The starting design was a nanobody modelled against a helix-turn-helix protein from Algoriphagus.

Target: MNHFILTESKRIEEIQTKLVQIESILLQTKTGLPNLLRTSEIKKILKIKDSTLATLRSNGTLPFVKIAGTIYYREEDIQNLIEKNYSGNDN

Starting design: QVQLVESGGGLVQPGGRLRLSCAASGFTFSDFAMQWYRQSPGTERELVAAIDSDGEDSDYGDSVKGRFTISRDNAKTTVYLEMNSLKPEDTATYYCSADDDDGYYWGRGTQVTVSS

This is the structural model for those sequences.
Amino acid sequence: MNHFILTESKRIEEIQTKLVQIESILLQTKTGLPNLLRTSEIKKILKIKDSTLATLRSNGTLPFVKIAGTIYYREEDIQNLIEKNYSGNDN
Amino acid sequence: QVQLVESGGGLVQPGGRLRLSCAASGFTFSDFAMQWYRQSPGTERELVAAIDSDGEDSDYGDSVKGRFTISRDNAKTTVYLEMNSLKPEDTATYYCSADDDDGYYWGRGTQVTVSS
């Protein structure tokens, strides 16, 4: 009886710990800072090559952020690129 | 210290050819994608050509496709632009650029003038 009660209490503590971890992650995403992506990440997400990415930057299709000599892309701008080019918008 | 140094520009007649070189130093060249851009006074900078870090894939601006060829030699840390069938509209300052996750660098440019 007492061992079973202690085992259930430990399981509840583990669940509570995971809930705190999840809450911390959610609060980080609500800090208001943009989620920035690197060139290698964009290439994986869009499955494009460097030459295509250079074209998208050059023609203004994909905005970027230059910080300390390095290029970053806002996740929001990737989402907007996808939405803007969604064929379902042709209706 | 990162450096990109363009060379090979000059004055050439319409229909002529030029070969631009961009010598790179101060970074791991084989990790970087390379591009050539050009800009005429009063216009925005235009992508001319781009090449992947390993040299296997390239892309070109519509106005130069079929006339220009980008290439790279990772052993010599140099990117090239072979320019054929040159037109007056190709007159511009040509810039070499490099990018990867760690940086985005530009050269100072070399002038190409196509005039009869």
């Amino acid at each position: 009886m007492n061992h079973f009660i202690l085992t259930e209490s430990k399981r509840i503590e583990e669940i509570q710990t995971k809930l705190v971890q999840i809450e911390s992650i959610l609060l980080q995403t609500k800090t208001g800072l943009p989620n920035l992506l690197r060139t290698s990440e964009i290439k994986k997400i869009l499955k494009i090559k460097d030459s295509t990415l250079a074209t998208l930057r050059s023609n203004g299709t994909l905005p970027f952020v230059k910080i300390a000599g390095t290029i970053y892309y806002r996740e929001e701008d990737i989402q907007n690129l996808i939405e803007k080019n969604y064929s379902g918008n042709d209706n | 210290q990162v450096q990109l140094v363009e060379s090979g520009g000059g004055l050439v007649q319409p229909g002529g050819r030029l070969r631009l070189s961009c010598a790179a130093s101060g970074f791991t060249f084989s990790d970087f994608a390379m591009q050539w851009y050009r800009q005429s006074p009063g216009t925005e900078r235009e992508l001319v050509a781009a090449i992947d870090s390993d040299g296997e894939d390239s892309d070109y601006g519509d106005s130069v496709k079929g006339r220009f060829t980008i290439s790279r030699d990772n052993a010599k840390t140099t990117v090239y632009l072979e320019m054929n069938s040159l037109k007056p509209e190709d007159t511009a300052t040509y810039y070499c650029s490099a990018d990867d996750d760690d940086g985005y660098y530009w050269g100072r440019g070399t002038q190409v003038t196509v005039s009869s």

Residues are numbered sequentially along each chain, without an antibody numbering scheme. All structures and outcomes were computed, and none was confirmed by experiment.

The binder's CDR1, CDR2 and framework Leu47 covered the target's Lys49 and the helix running from Asp50 to Ser58. CDR3 reached target Arg38 to Ser40, Arg57, and the region from Lys66 to Ile71. Binder aspartates formed salt bridges with target Arg38, Lys49 and Arg57.

## Mutant 1: D100N

With D100N in place, the target was predicted to be engaged better than by the starting design. This CDR3 residue only grazed target Thr39 as either Asp or Asn, although binder Asp52 gained packing against target Lys49. Removing a charge from a very acidic loop may have helped, but the local contacts did not explain the gain. The mutant became the working design.

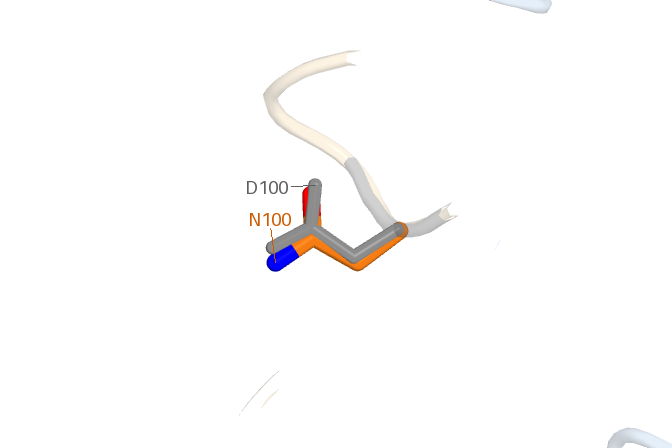
D100N, with no target residue near enough to draw; close-ups show old side chains in gray, new ones in orange and target residues in blue. Throughout, dashed lines are the polar contacts of just the one model drawn; a bond that most other predictions lack is treated as absent in the text.

## Mutant 2: A33G+D99E

When introduced into this binder, A33G+D99E improved predicted binding. In CDR3, Glu99 preserved the salt bridge that Asp99 had made to target Arg57, added a hydrogen bond to Thr39, and packed against Thr39, Arg57 and Ile71. Its extra methylene plausibly supplied the reach, though it also brought negative charge near target Asp50.

In CDR1, Gly33 gave up most of the alanine's contact with Asp50, while binder Ser53 gained a backbone hydrogen bond to that residue. Neither edit could be credited alone, and both were carried forward.

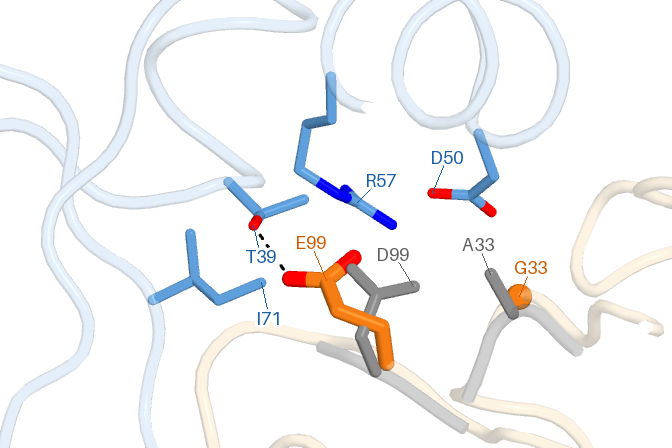
A33G+D99E with target Thr39, Asp50, Arg57 and Ile71.

## Mutant 3: G33D

Predicted affinity following G33D fell sharply relative to the working design, and no reliable binding pose emerged. Gly33 had lain just within reach of target Asp50, where a larger side chain may have had too little room. The edit was discarded.

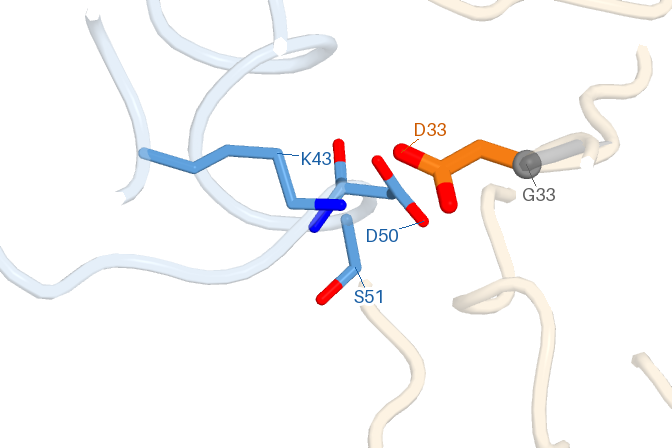
G33D laid onto the earlier design's pose, with target Lys43, Asp50 and Ser51.

## Mutant 4: S58A

With S58A in place, modelled engagement was about as good as in the working design. This CDR2 residue made only marginal contact with target Ser51 before and after, suggesting that its hydroxyl contributed little. The binder kept Ser58.

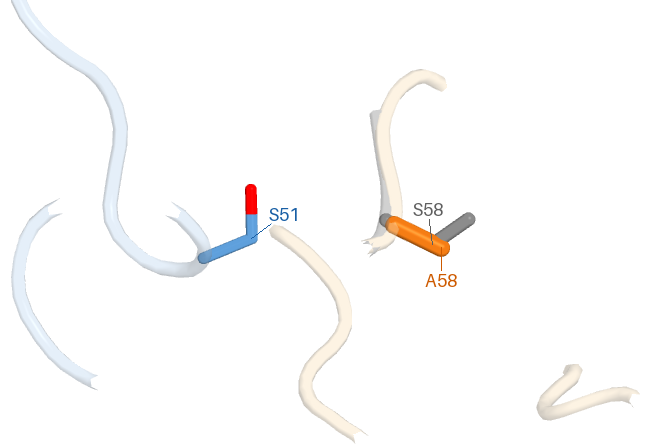
S58A beside target Ser51.

## Mutant 5: I51F+D57M

Introducing I51F+D57M severely impaired predicted binding and left the pose uncertain. In CDR2, Ile51 had only skirted target Asp50 and Ser51, whereas Asp57 had packed against Lys49 and formed a salt bridge with it. Methionine could not form that bridge, and phenylalanine may have distorted the loop's base, but the effects were not separable. Neither edit was kept.

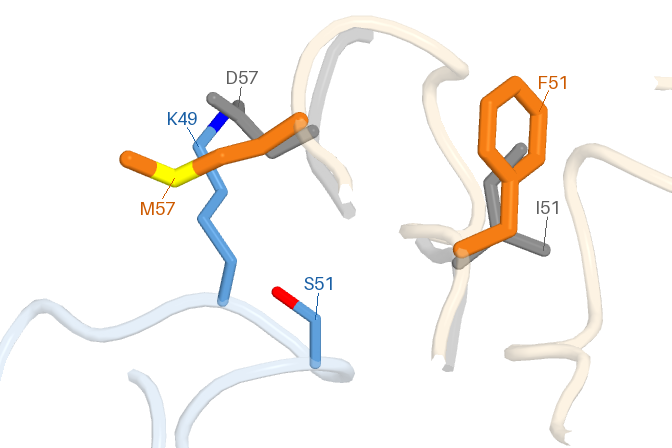
I51F+D57M with target Lys49 and Ser51.

## Mutant 6: D52E+Y104I

After D52E+Y104I, computed affinity was far below that of the working design, with no dependable pose. Asp52 in CDR2 had hydrogen-bonded to target Ser51 and to the backbone of Asp50 and Ser51. Tyr104 in CDR3 had packed on target Ile71 and paired backbone to backbone with Gly69. A longer acid could have misplaced the first set of bonds, and a branched side chain could have disturbed the second site. The pair was dropped.

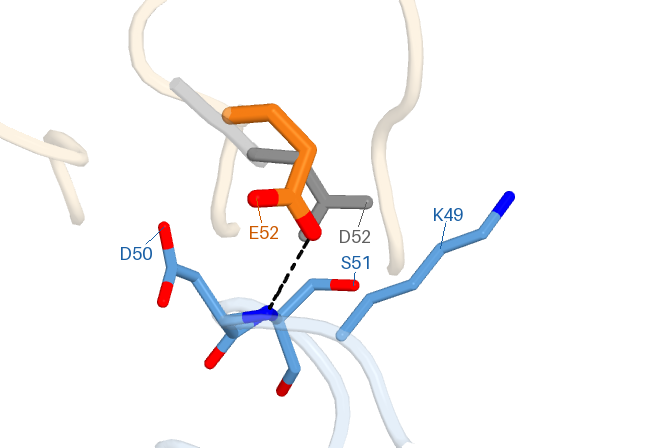
D52E with target Lys49, Asp50 and Ser51.

## Mutant 7: E99W+Y104S

With E99W+Y104S in place, the target was predicted to be engaged far less well, and the binder could not be placed reliably. Bulky, neutral tryptophan could not reproduce the Glu99 salt bridge to target Arg57, and serine lacked the ring that had rested on Ile71. Either change could have been responsible, and neither was retained.

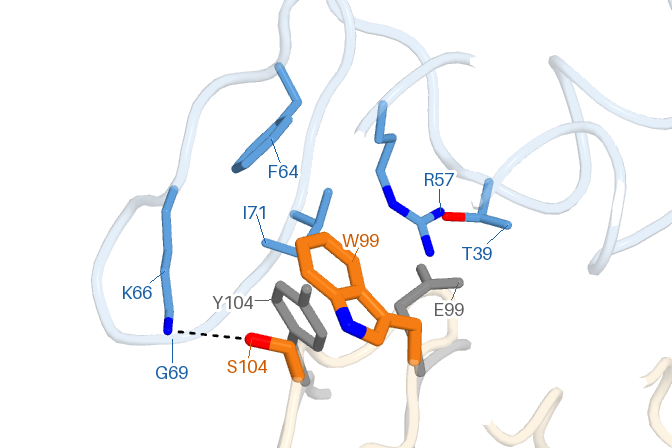
E99W+Y104S with target Thr39, Arg57, Gly69, Ile71 and nearby residues.

## Mutant 8: D52S+S58D

D52S+S58D greatly weakened predicted binding. Ser52 still packed on target Lys49 but lost the aspartate's hydrogen bonds to Asp50 and Ser51, while binder position 58 remained peripheral. Binder Glu99 also stopped packing on target Arg57. New salt bridges from binder Asp54 and Glu56 to Lys49, and a hydrogen bond from Ser53 to Asp50, apparently did not compensate. The working design was unchanged.

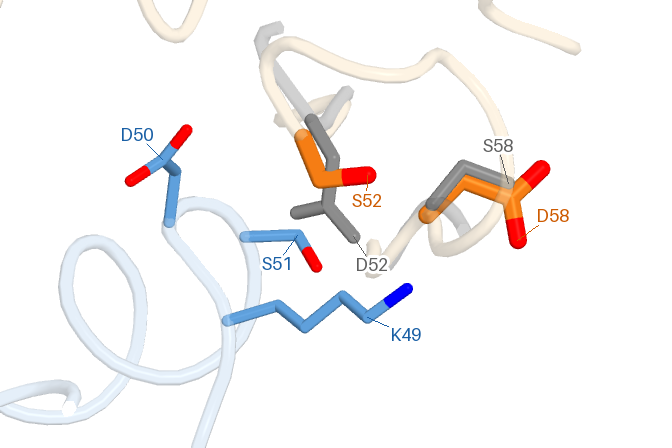
D52S+S58D with target Lys49, Asp50 and Ser51.

## Mutant 9: D101G+Y104F

Expected affinity following D101G+Y104F dropped steeply, and no credible pose was obtained. Asp101 in CDR3 had hydrogen-bonded to target Ser40 and to the backbone of Thr39 and Ser40, with its own backbone bonding to Arg38. Glycine removed the whole side chain, whereas Phe104 lost only a hydroxyl. The former seemed the likelier cause, although the pair could not establish this. Both were set aside.

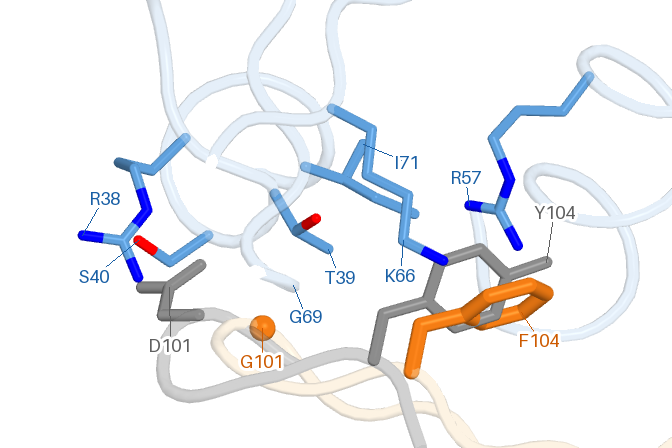
D101G+Y104F with target Arg38, Thr39, Ser40, Gly69, Ile71 and nearby residues.

## Mutant 10: D57G

With D57G in place, the target was predicted to be engaged better than by the working design. Gly57 surrendered the packing and salt bridge with target Lys49 and only brushed Ser51, but binder Ser53 gained another hydrogen bond to Asp50. Glycine may have let CDR2 settle more favorably. The bridge was evidently dispensable, so its loss alone was unlikely to explain mutant 5. D57G was carried forward.

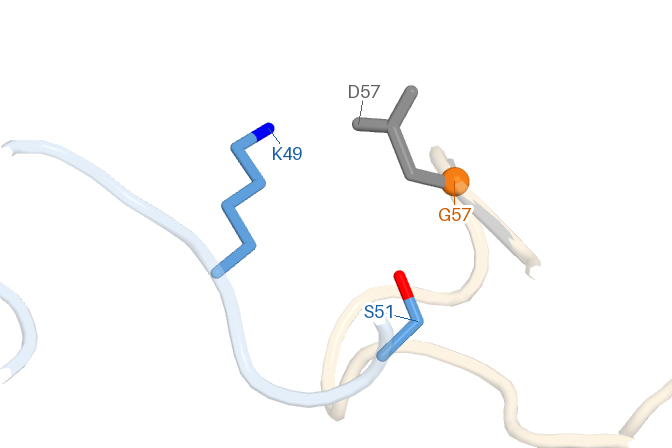
D57G with target Lys49 and Ser51.

## Mutant 11: S58Y+D59L

When introduced into this binder, S58Y+D59L impaired modelled binding. Tyr58, like the serine, hardly reached target Ser51. Leu59 kept the aspartate's packing on Ser51 and added contact with Thr52, but lost the hydrogen bond to Thr55. This hydroxyl-rich helix face may have preferred a polar partner, though Tyr58 could also have contributed. The edits were not adopted.

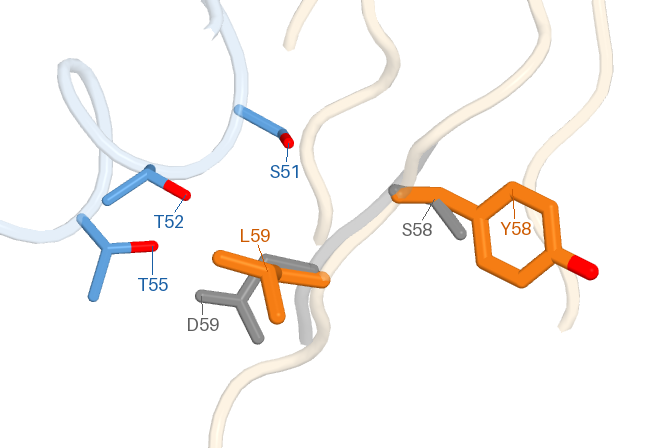
S58Y+D59L with target Ser51, Thr52 and Thr55.

## Mutant 12: D101V

Predicted affinity following D101V decreased sharply, leaving no trustworthy pose. Valine, like glycine in mutant 9, could not accept side-chain hydrogen bonds from target Thr39 and Ser40. These residues begin a helix, where exposed backbone NH groups suit a carboxylate, so Asp101 probably served as a cap. It was retained.

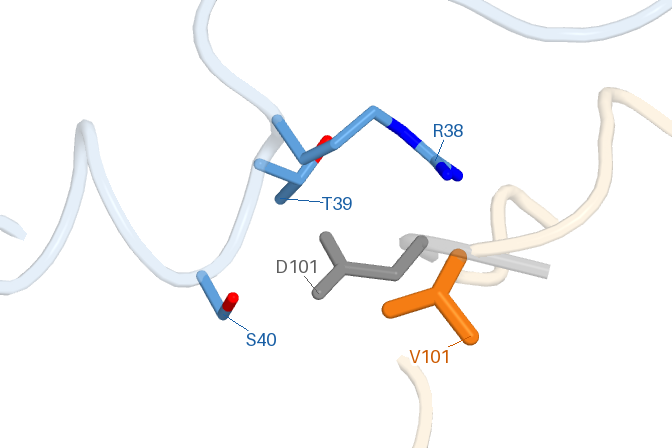
D101V with target Arg38, Thr39 and Ser40.

## Mutant 13: D52A

With D52A in place, computed engagement was far poorer than in the working design. Alanine kept the packing on target Lys49 but lost the hydrogen bonds to Asp50 and Ser51, which begin another helix. Together with the serine and glutamate mutants, this suggested that a short carboxylate capped that helix, outweighing repulsion from Asp50. Asp52 stayed.

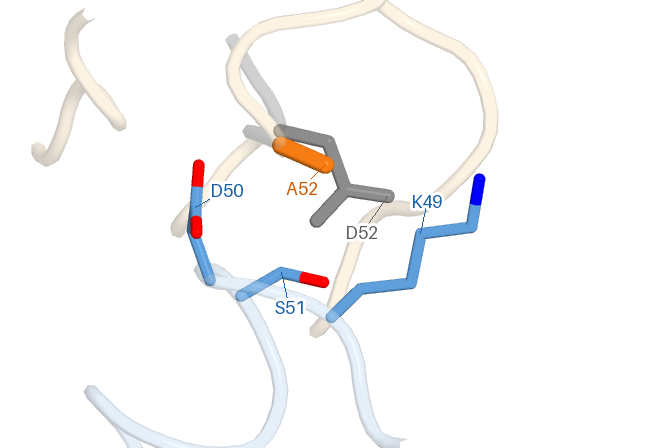
D52A with target Lys49, Asp50 and Ser51.

## Mutant 14: D102A

Introducing D102A had essentially no effect on predicted binding. Asp102 in CDR3 had formed a salt bridge with target Arg38 in the starting design, but by this stage it only grazed Arg38 and Thr70, as did alanine. The edit was not carried forward.

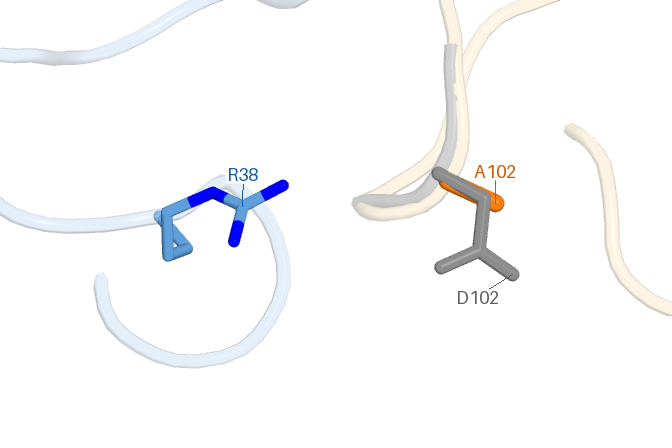
D102A beside target Arg38.

## Mutant 15: G33S+Q35D

Following G33S+Q35D, modelled affinity was much lower than for the working design, and the pose was unresolved. Serine added bulk near target Asp50, while aspartate put a shorter, charged group where Gln35 had packed on target Ala54. Either crowding or a poorly accommodated charge could have accounted for the loss. Both edits were discarded.

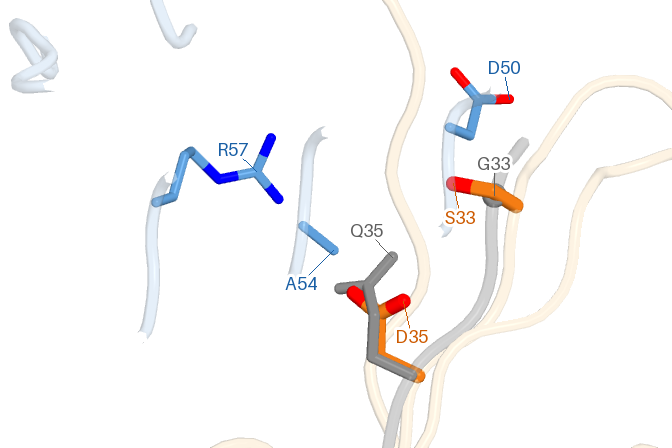
G33S+Q35D with target Asp50, Ala54 and Arg57.

## Mutant 16: G33K

With G33K in place, the target was predicted to be engaged far worse, again without a reliable pose. Lysine might have paired with target Asp50, which Gly33 scarcely contacted, yet it fared poorly, as aspartate had. Losses with both charges pointed to limited space or the cost of burying a charge. Gly33 was kept.

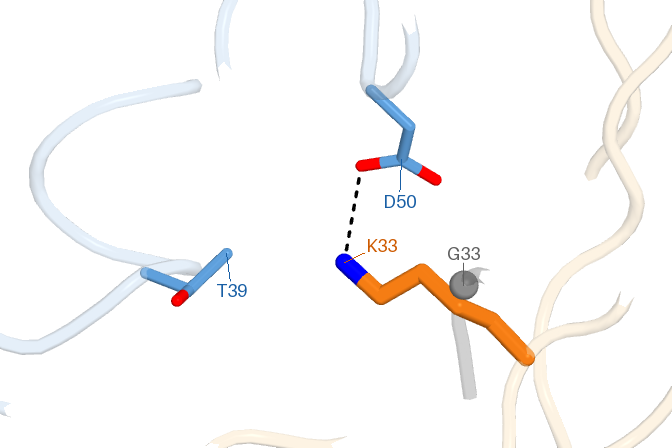
G33K with target Thr39 and Asp50.

## Final design

The best design was mutant 10, which carried A33G+D57G+D99E+D100N. Its predicted binding was far better than that of the starting design, although the modelled interface was only moderately confident.

Final design: QVQLVESGGGLVQPGGRLRLSCAASGFTFSDFGMQWYRQSPGTERELVAAIDSDGEGSDYGDSVKGRFTISRDNAKTTVYLEMNSLKPEDTATYYCSAENDDGYYWGRGTQVTVSS

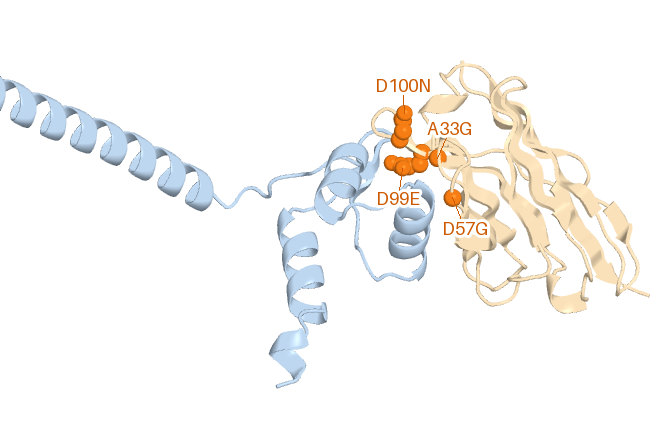
The final complex, with the target in pale blue, the binder in pale orange and side chains that differ from the start as orange spheres.

The predictions favored aspartates at binder positions 52 and 101, hydrogen-bonding to the helix starts at target Asp50–Ser51 and Thr39–Ser40. Between these sites they favored Glu99, reaching target Thr39, Arg57 and Ile71, together with glycine at position 33. Glycine was also preferred to aspartate at 57, and asparagine to aspartate at 100. In the final model, binder Ser53 bonded to target Asp50 and Asp54 paired with Lys49.

Support came from polar Asp59 at target Thr55, Gln35 and Leu47 against the helix around Ala54, and aromatic Tyr104 on Ile71. Of these, Leu47 was never varied and the others were changed only in pairs, so their individual requirements remained uncertain. Binder positions 58 and 102 tolerated alanine. The predictions argued chiefly against large or charged side chains at position 33 and against replacing either capping aspartate.